Biochemist: The target is bacterial spermidine N(1)-acetyltransferase.

Target sequence: MKTPFIIGEKIYFRAVEMDDANLLLRCNNQPEVRETFFIAFPSNINRQELDIKNLYDRQDYIPFIICEKETDRAVGITAFHRVDLVSRAAVFSIRIADPADWGKGFGGEATRMMLKYGFDQLNLNRIQLVVSTENERGHRAYLKSGFVQEGIMRQAMYHHDRYSDFYLMSILREEYYKHGGLK

Starting binder: MALEFQEIEFYDEDGVEVDALMQVSAFPLSDDRLRVVYVAVGAADDGFSRPARTSIVEIPREELDALLARYRREFEEFAEEFIRGYREWKRRRR

The two are predicted to dock like this:
């Protein structure tokens, strides 16, 4: 394992390194990932490398590379965004780069690891996310992880010549510990 | 805060996880009114899914138990339809 920060059962988390630029490019250019994040311009390898060089200058962003333990292969990225330690809140994201790696439990385990890290180590009170109303697989996964649906963000993203909605979901610290943190 | 979570989960003959789930949450609007969010969703690990059913309503607090009972019945119907649809979809692929 390459300098792991958090170790799970099938996966571990590590810091982002320059060698991860191609993984981030694949994550950002995947059709399903692009539909979630396509508000921004398309990316290339030079843009990803620049982003990595500046990554840890930010105080409100805590990313991890998700690695498979058996192979040390990097399979995705997860992060807290807009981390606010005064309000004890953050926005969660996760991306598994290749569809071939979906269905192996990596996303679910990574989500549980991030919830534990955010509540136990960062002392957060609220972790939130958005998920496209068209992403039933992701929506189901977040509900199983204990996220509570708060509402619908109408016309939150423009793509494919139309607007789409997002579900707004969150989990509070009290809910996490009452619910046991395992789903 | 979630008031109720229900899950119907099984693994088919190929070991594929298939489930349908429901969450109902209530948010106080005032001393005697609630905003209630219902969601039901079904998905299988091999890619079959159904559009989620969602509802957001505002009710008097005393109507919550009746509404929960209605959502449980609606979820039973949703789950039966989802599972039937999954089995038909699976059969056509094999």
């Amino acid at each position: 394992m390459k300098t792991p920060f958090i170790i799970g059962e099938k996966i571990y988390f590590r810091a982002v390194e320059m060698d991860d630029a191609n993984l981030l490019l694949r994550c950002n250019n995947q059709p399903e990932v692009r539909e979630t994040f396509f508000i921004a311009f398309p990316s290339n390898i030079n843009r990803q490398e620049l982003d990595i060089k500046n990554l840890y200058d930010r105080q409100d962003y805590i990313p991890f590379i998700i690695c498979e333990k058996e192979t040390d292969r990097a399979v995705g990225i997860t992060a807290f965004h807009r981390v606010d330690l005064v309000s004890r809140a953050a926005v969660f994201s996760i991306r598994i780069a290749d569809p071939a790696d979906w269905g192996k439990g990596f996303g679910g385990e990574a989500t549980r690891m991030m919830l534990k890290y955010g509540f136990d180590q960062l002392n957060l009170n609220r972790i939130q996310l958005v998920v496209s109303t068209e992403n039933e697989r992701g929506h189901r996964a977040y509900l199983k992880s204990g996220f509570v649906q708060e509402g619908i963000m109408r016309q939150a993203m423009y793509h494919h010549d139309r607007y789409s909605d997002f579900y707004l979901m969150s989990i509070l610290r009290e809910e996490y510990y009452k619910h046991g943190g395992l789903k | 805060m979630a008031l109720e979570f229900q899950e119907i989960e099984f693994y088919d003959e190929d070991g594929v996880e298939v489930d349908a789930l429901m969450q109902v949450s209530a948010f106080p609007l005032s001393d005697d009114r609630l905003r209630v969010v219902y969601v039901a969703v079904g998905a299988a690990d091999d890619g079959f899914s159904r559009p989620a059913r969602t509802s957001i309503v505002e009710i008097p607090r005393e109507e919550l138990d009746a509404l929960l009972a209605r959502y449980r019945r609606e979820f039973e119907e949703f789950a039966e339809e989802f599972i039937r649809g999954y089995r038909e979809w699976k059969r056509r692929r094999r």

Structural biologist: All the structures and binding changes here are computed, not measured.

Biochemist: What would you expect Met1Ile, Glu7Arg and Arg35Met to do to binding? The binder's Met1 rests on target Glu175, while its strand residues Glu7 and Arg35 bond to Lys144 and the Glu150 backbone, respectively.

Structural biologist: Weaken it, by prediction. Ile1 and Met35 only graze their partners, and Arg7 puts positive charge beside target Lys144. Repulsion and the lost bonds plausibly share the blame.

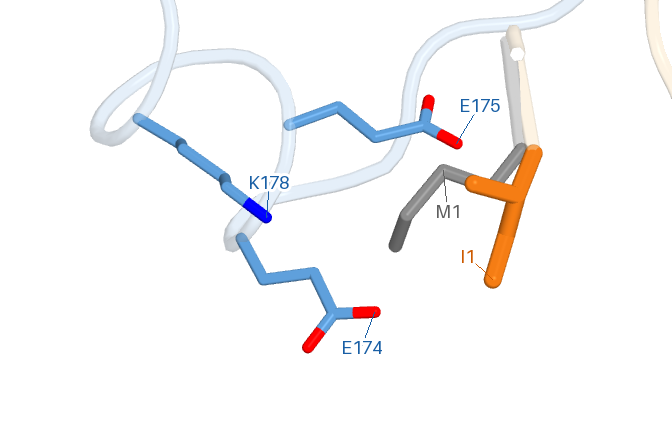
Met1Ile near target Glu175 and Lys178, with the old side chain gray, the new orange and target residues blue. These views use one predicted model apiece and draw its polar contacts as dashes; a bond that most other predictions lack is treated as absent in the text.

Biochemist: Does Ala43Leu push affinity up or down? This third-strand alanine touches target Arg140.

Structural biologist: Up, in the model, making this the working design. Leucine reaches both Arg137 and Arg140, probably covering the nonpolar stems of these helical arginines. Binder Asp45 also gains a salt bridge to Arg137.

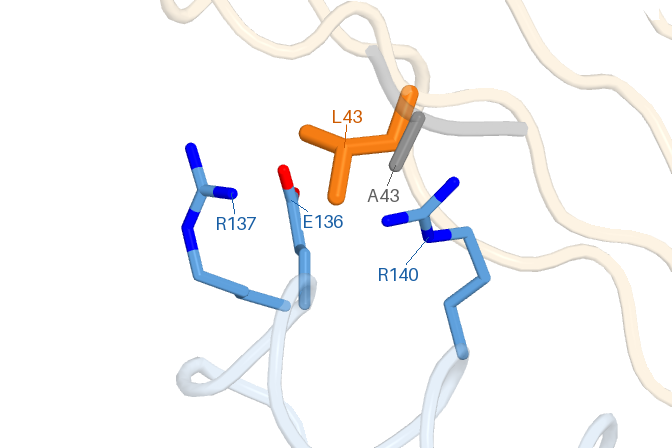
Ala43Leu beside target Glu136, Arg137 and Arg140.

Biochemist: Predict the consequence of Met1Ala, Glu17Ile and Gln23Gly. Met1 contacts target Glu175 and Lys178. On the second strand, Glu17 pairs with Arg140 and Lys144, while Gln23 touches Leu143 and hydrogen-bonds to the Phe147 and Gln149 backbone.

Structural biologist: Much weaker predicted engagement. Ala1 hardly reaches the target, and Ile17 and Gly23 make no lasting contact. Losing glutamine's bonds may matter, but no swap is isolated.

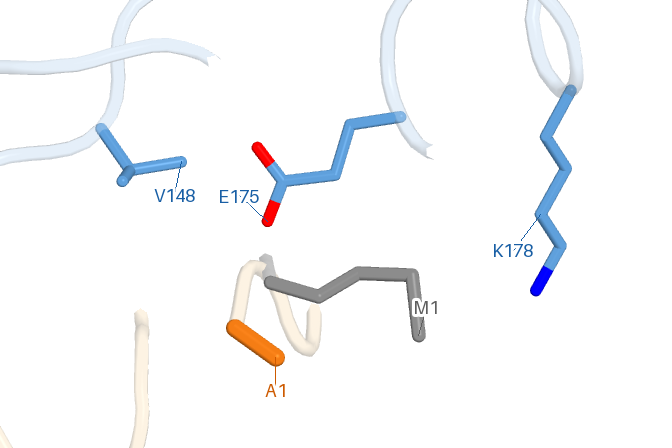
Met1Ala near target Val148, Glu175 and Lys178.

Biochemist: What is the expected outcome of Gln23Glu with Arg50Phe? Gln23 has those two backbone partners; loop residue Arg50 brushes target Glu136.

Structural biologist: Diminished binding is expected. Phe50 stays peripheral, while Glu23 keeps the bond to target Gln149 but loses Phe147. That suggests a need for glutamine's amide, which can donate hydrogen bonds as well as accept them.

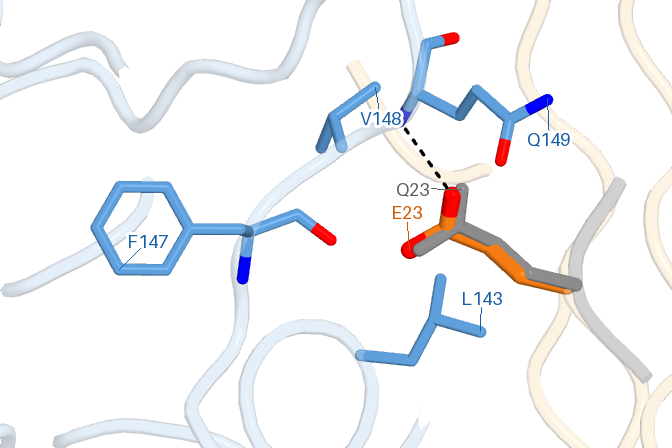
Gln23Glu among target Leu143, Phe147, Val148 and Gln149.

Biochemist: What would Ala2Pro, Val41Leu and Arg50Val do? Ala2, near the binder's tip, skims target Val148, third-strand Val41 meets Leu143, and Arg50 brushes Glu136.

Structural biologist: Strengthen predicted binding, so all three enter the working design. Pro2 settles against target Val148 and Glu175, Leu41 spans His139, Arg140 and Leu143, and Val50 remains marginal. Broader packing may outweigh the salt bridges that binder Glu17 and Asp19 lose to Arg140.

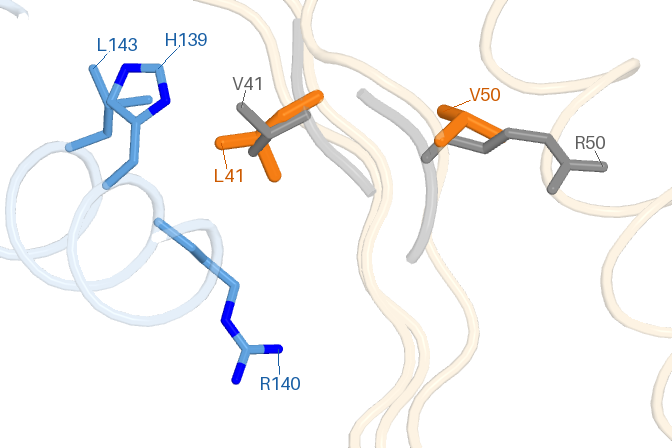
Val41Leu and Arg50Val, with target His139, Arg140 and Leu143.

Biochemist: Up or down for Leu21Ala with Arg35Asp? Second-strand Leu21 lies against target Leu143 and Lys144; Arg35 bonds to the Glu150 backbone.

Structural biologist: Far down, as modelled. Neither replacement holds a contact. Alanine is probably too short for that hydrophobic patch, and aspartate cannot donate arginine's hydrogen bond.

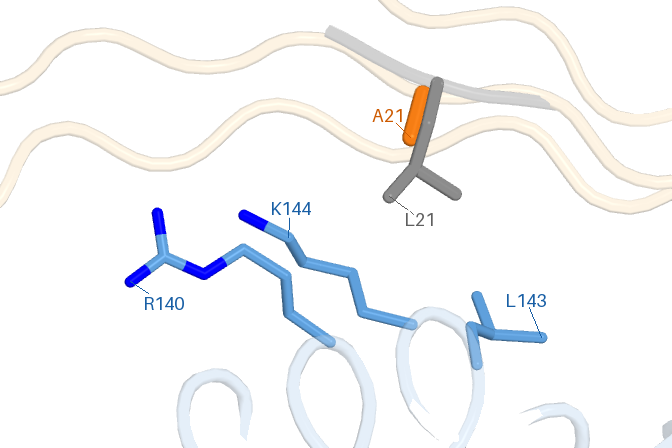
Leu21Ala facing target Arg140, Leu143 and Lys144.

Biochemist: Predict the effect of Leu43Glu, where leucine covers target Arg137 and Arg140.

Structural biologist: Weaker predicted engagement. Glutamate forms a salt bridge with Arg140 but lets go of Arg137. Nonpolar coverage seems worth more here than a complementary charge.

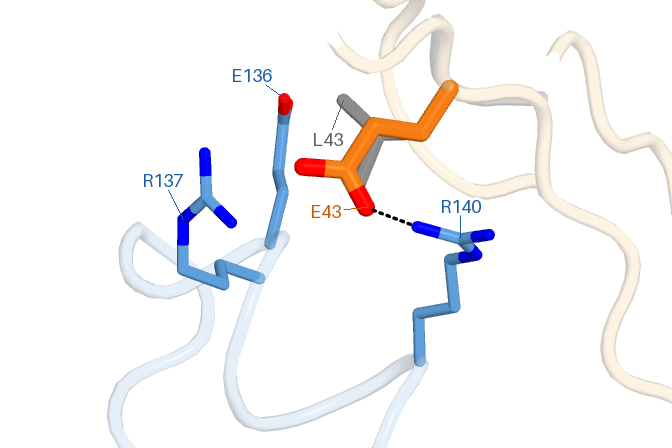
Leu43Glu beside target Glu136, Arg137 and Arg140.

Biochemist: What is expected from Gln23Leu with Leu43Tyr? The old residues hold the target's backbone and its two arginines, respectively.

Structural biologist: Greatly diminished binding, by prediction. Leu23 touches target Leu143 and Val148 without bonding to the backbone. Tyr43 adds a hydrogen bond to Arg137, but binder Arg35 and Asp45 each lose a polar link. Either the missing amide or the bulky ring could be responsible.

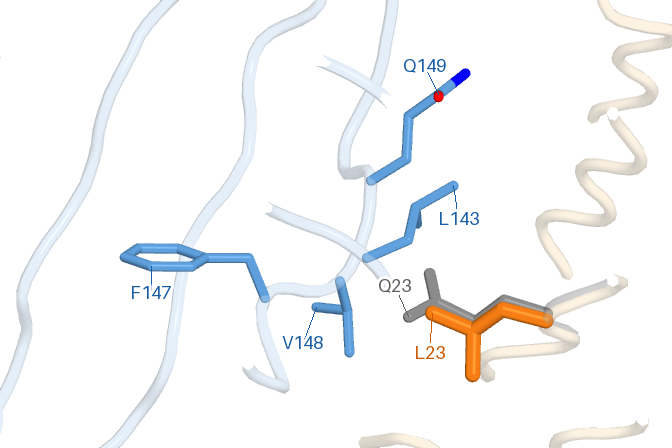
Gln23Leu among target Leu143, Phe147, Val148 and Gln149.

Biochemist: What would you expect of Glu7Asp and Thr54Val? Glu7 pairs with target Lys144, and fourth-strand Thr54 lightly touches Gln149, Ile152 and Tyr167.

Structural biologist: Stronger computed binding, and the working design takes both. Asp7 preserves the salt bridge, Val54 nestles against target Ile152 and Tyr167, and binder Asp19 regains Arg140. A methyl in place of a hydroxyl plausibly suits those hydrophobic neighbors.

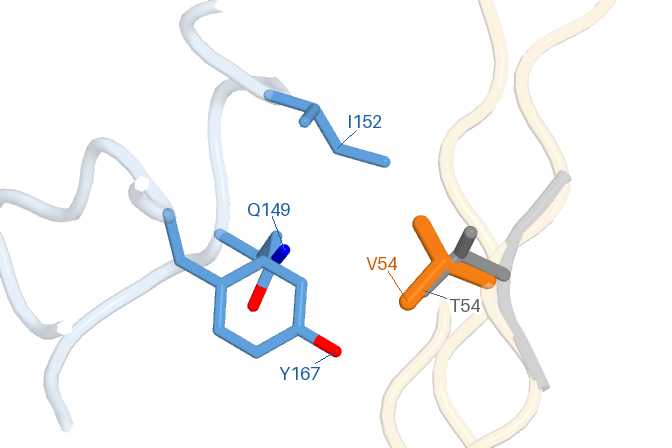
Thr54Val near target Gln149, Ile152 and Tyr167.

Biochemist: Which way do Asp19Lys and Gln23Asp push affinity? Second-strand Asp19 bridges target Arg140 and Lys144; Gln23 holds the backbone.

Structural biologist: Sharply down in the prediction, which cannot place the binder reliably. New contacts are therefore unknown, though lysine would face positive charges and aspartate lacks glutamine's reach and donor group.

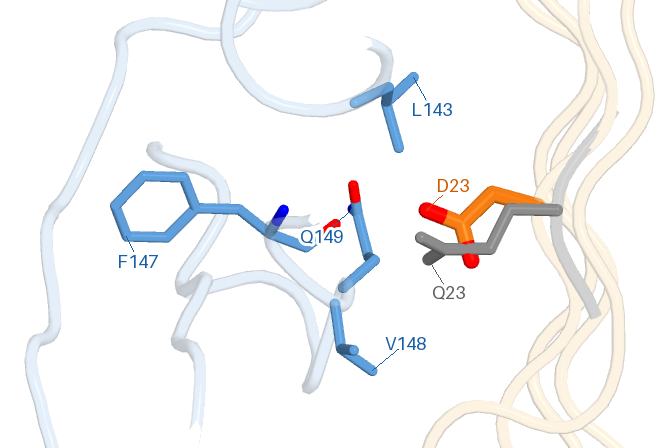
Gln23Asp, laid onto the earlier design's pose, near target Leu143, Phe147, Val148 and Gln149.

Biochemist: Predict the consequence of Ser25Ala, at a second-strand position that grazes target Val148.

Structural biologist: Essentially no change in modelled engagement, so serine stays. Alanine is just as marginal, suggesting the hydroxyl contributes little.

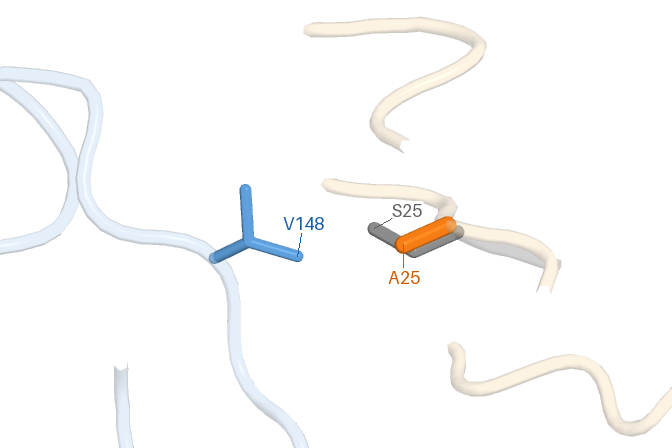
Ser25Ala near target Val148.

Biochemist: What is the expected outcome of Glu17Asp with Ala52Leu? Glu17 pairs with target Lys144, and loop residue Ala52 skims Tyr167.

Structural biologist: Much poorer predicted binding, with no trustworthy arrangement of the complex. Leucine might crowd the interface, but there are no contacts to establish a cause.

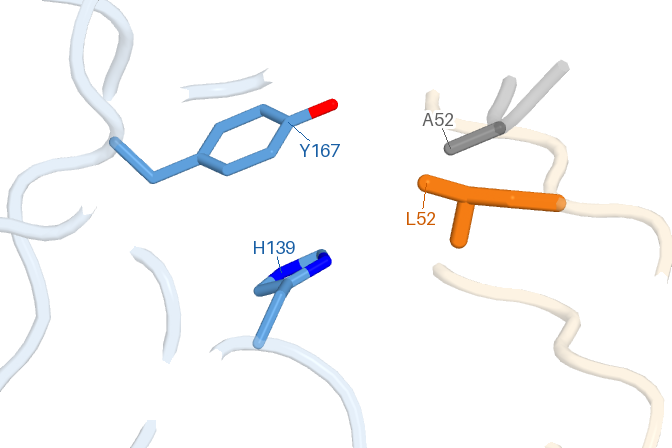
Ala52Leu near target His139 and Tyr167.

Biochemist: What would Glu17Ile, Ser25Ala and Asp45Asn do? Glu17 pairs with target Lys144, Ser25 grazes Val148, and loop residue Asp45 bridges Arg137 and Arg140.

Structural biologist: Little, by prediction, so the working design stands. Ile17 and Ala25 make only glancing contact, while Asn45 keeps a backbone bond to target Arg137 and hydrogen-bonds to Arg140. The lost salt bridges seem dispensable in this combination.

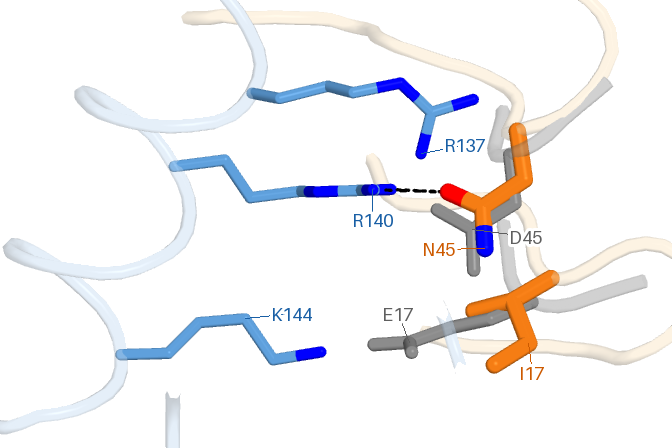
Asp45Asn and Glu17Ile, with target Arg137, Arg140 and Lys144.

Biochemist: Does Val50Arg move affinity up or down? The valine just brushes target Glu136.

Structural biologist: Neither direction, the model suggests, and valine stays. The restored arginine finds no steady partner, so the earlier gain probably came from Pro2, Leu41 or both.

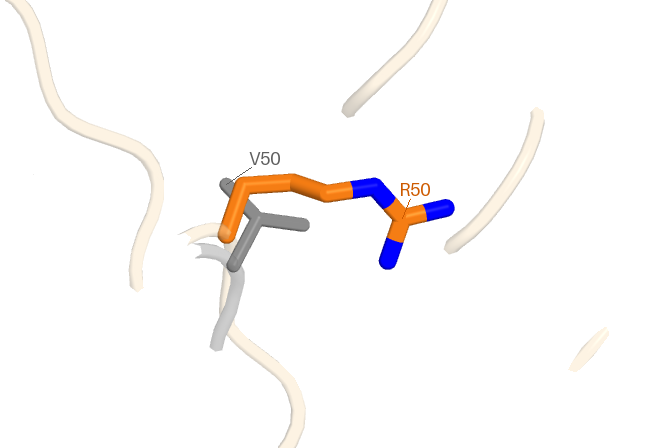
Val50Arg, with no target residue close enough to draw.

Biochemist: Predict the effect of Met1Ser, Val39Leu and Leu43Glu. Met1 touches target Glu175, third-strand Val39 meets Gln149, and Leu43 covers Glu136, Arg137 and Arg140.

Structural biologist: Far weaker predicted engagement. Ser1 makes a backbone bond to target Glu175, Leu39 shifts to His139 and Leu143, and Glu43 again holds only Arg140. Binder Phe5 also loses Lys144. Glutamate was unfavorable alone, and the other swaps may compound that.

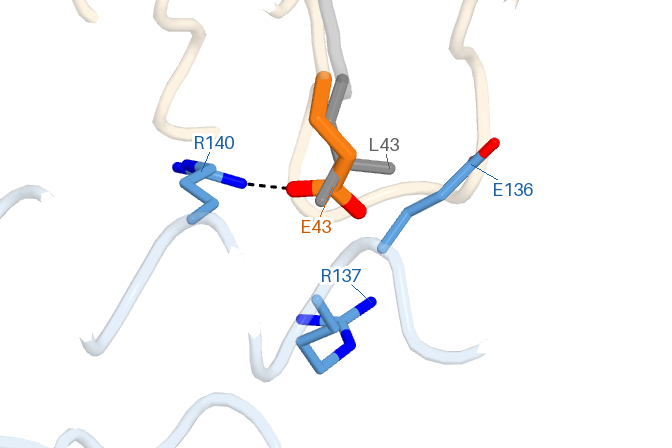
Leu43Glu beside target Glu136, Arg137 and Arg140.

Biochemist: What is expected of Phe27His? This second-strand ring lies against target Val148 and Glu150.

Structural biologist: Roughly unchanged predicted binding, so phenylalanine stays. Histidine keeps no steady contact, implying that this packing contributes little.

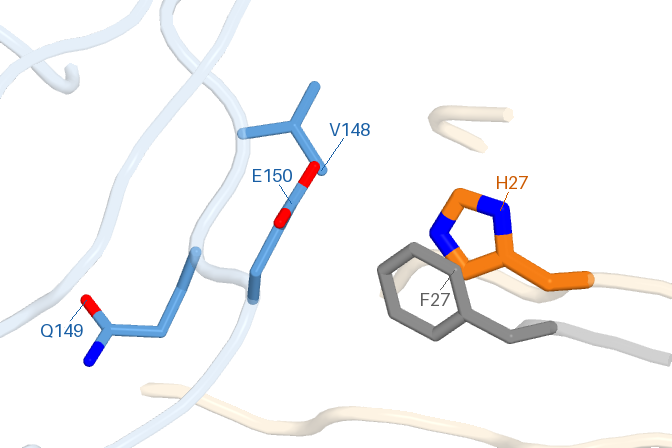
Phe27His near target Val148, Gln149 and Glu150.

Biochemist: Which design is best overall?

Structural biologist: The one carrying Ala2Pro, Glu7Asp, Val41Leu, Ala43Leu, Arg50Val and Thr54Val. Its interface is confidently modelled, and its predicted binding is far better than at the start.

Final binder: MPLEFQDIEFYDEDGVEVDALMQVSAFPLSDDRLRVVYVALGLADDGFSVPARVSIVEIPREELDALLARYRREFEEFAEEFIRGYREWKRRRR

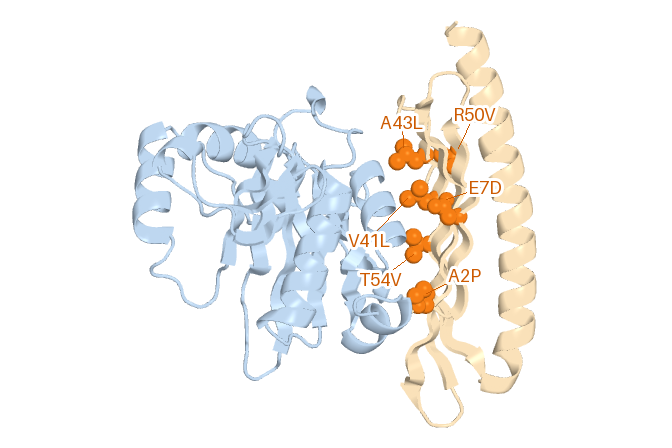
The final complex, with the target pale blue, the binder pale orange and side chains differing from the start as orange spheres.

Biochemist: What does this target want from a binder?

Structural biologist: The predictions favor nonpolar side chains along the target helix from Glu136 to Lys144: leucine at binder position 43 most clearly, and probably at 21 and 41. Pro2 against target Val148 and Val54 against Ile152 and Tyr167 also look helpful, though neither was isolated.

They favor acids at binder positions 7 and 19, facing the target's basic helix, and Gln23 and Arg35 for bonding to its backbone. Every variant replacing either of those last two fared worse, always alongside other swaps. Binder positions 25, 27 and 50 look tolerant.

The predictions argue against glutamate at 43 and, less directly, against positive charge facing target Arg140 and Lys144, shrinking Leu21, or adding bulk at 52.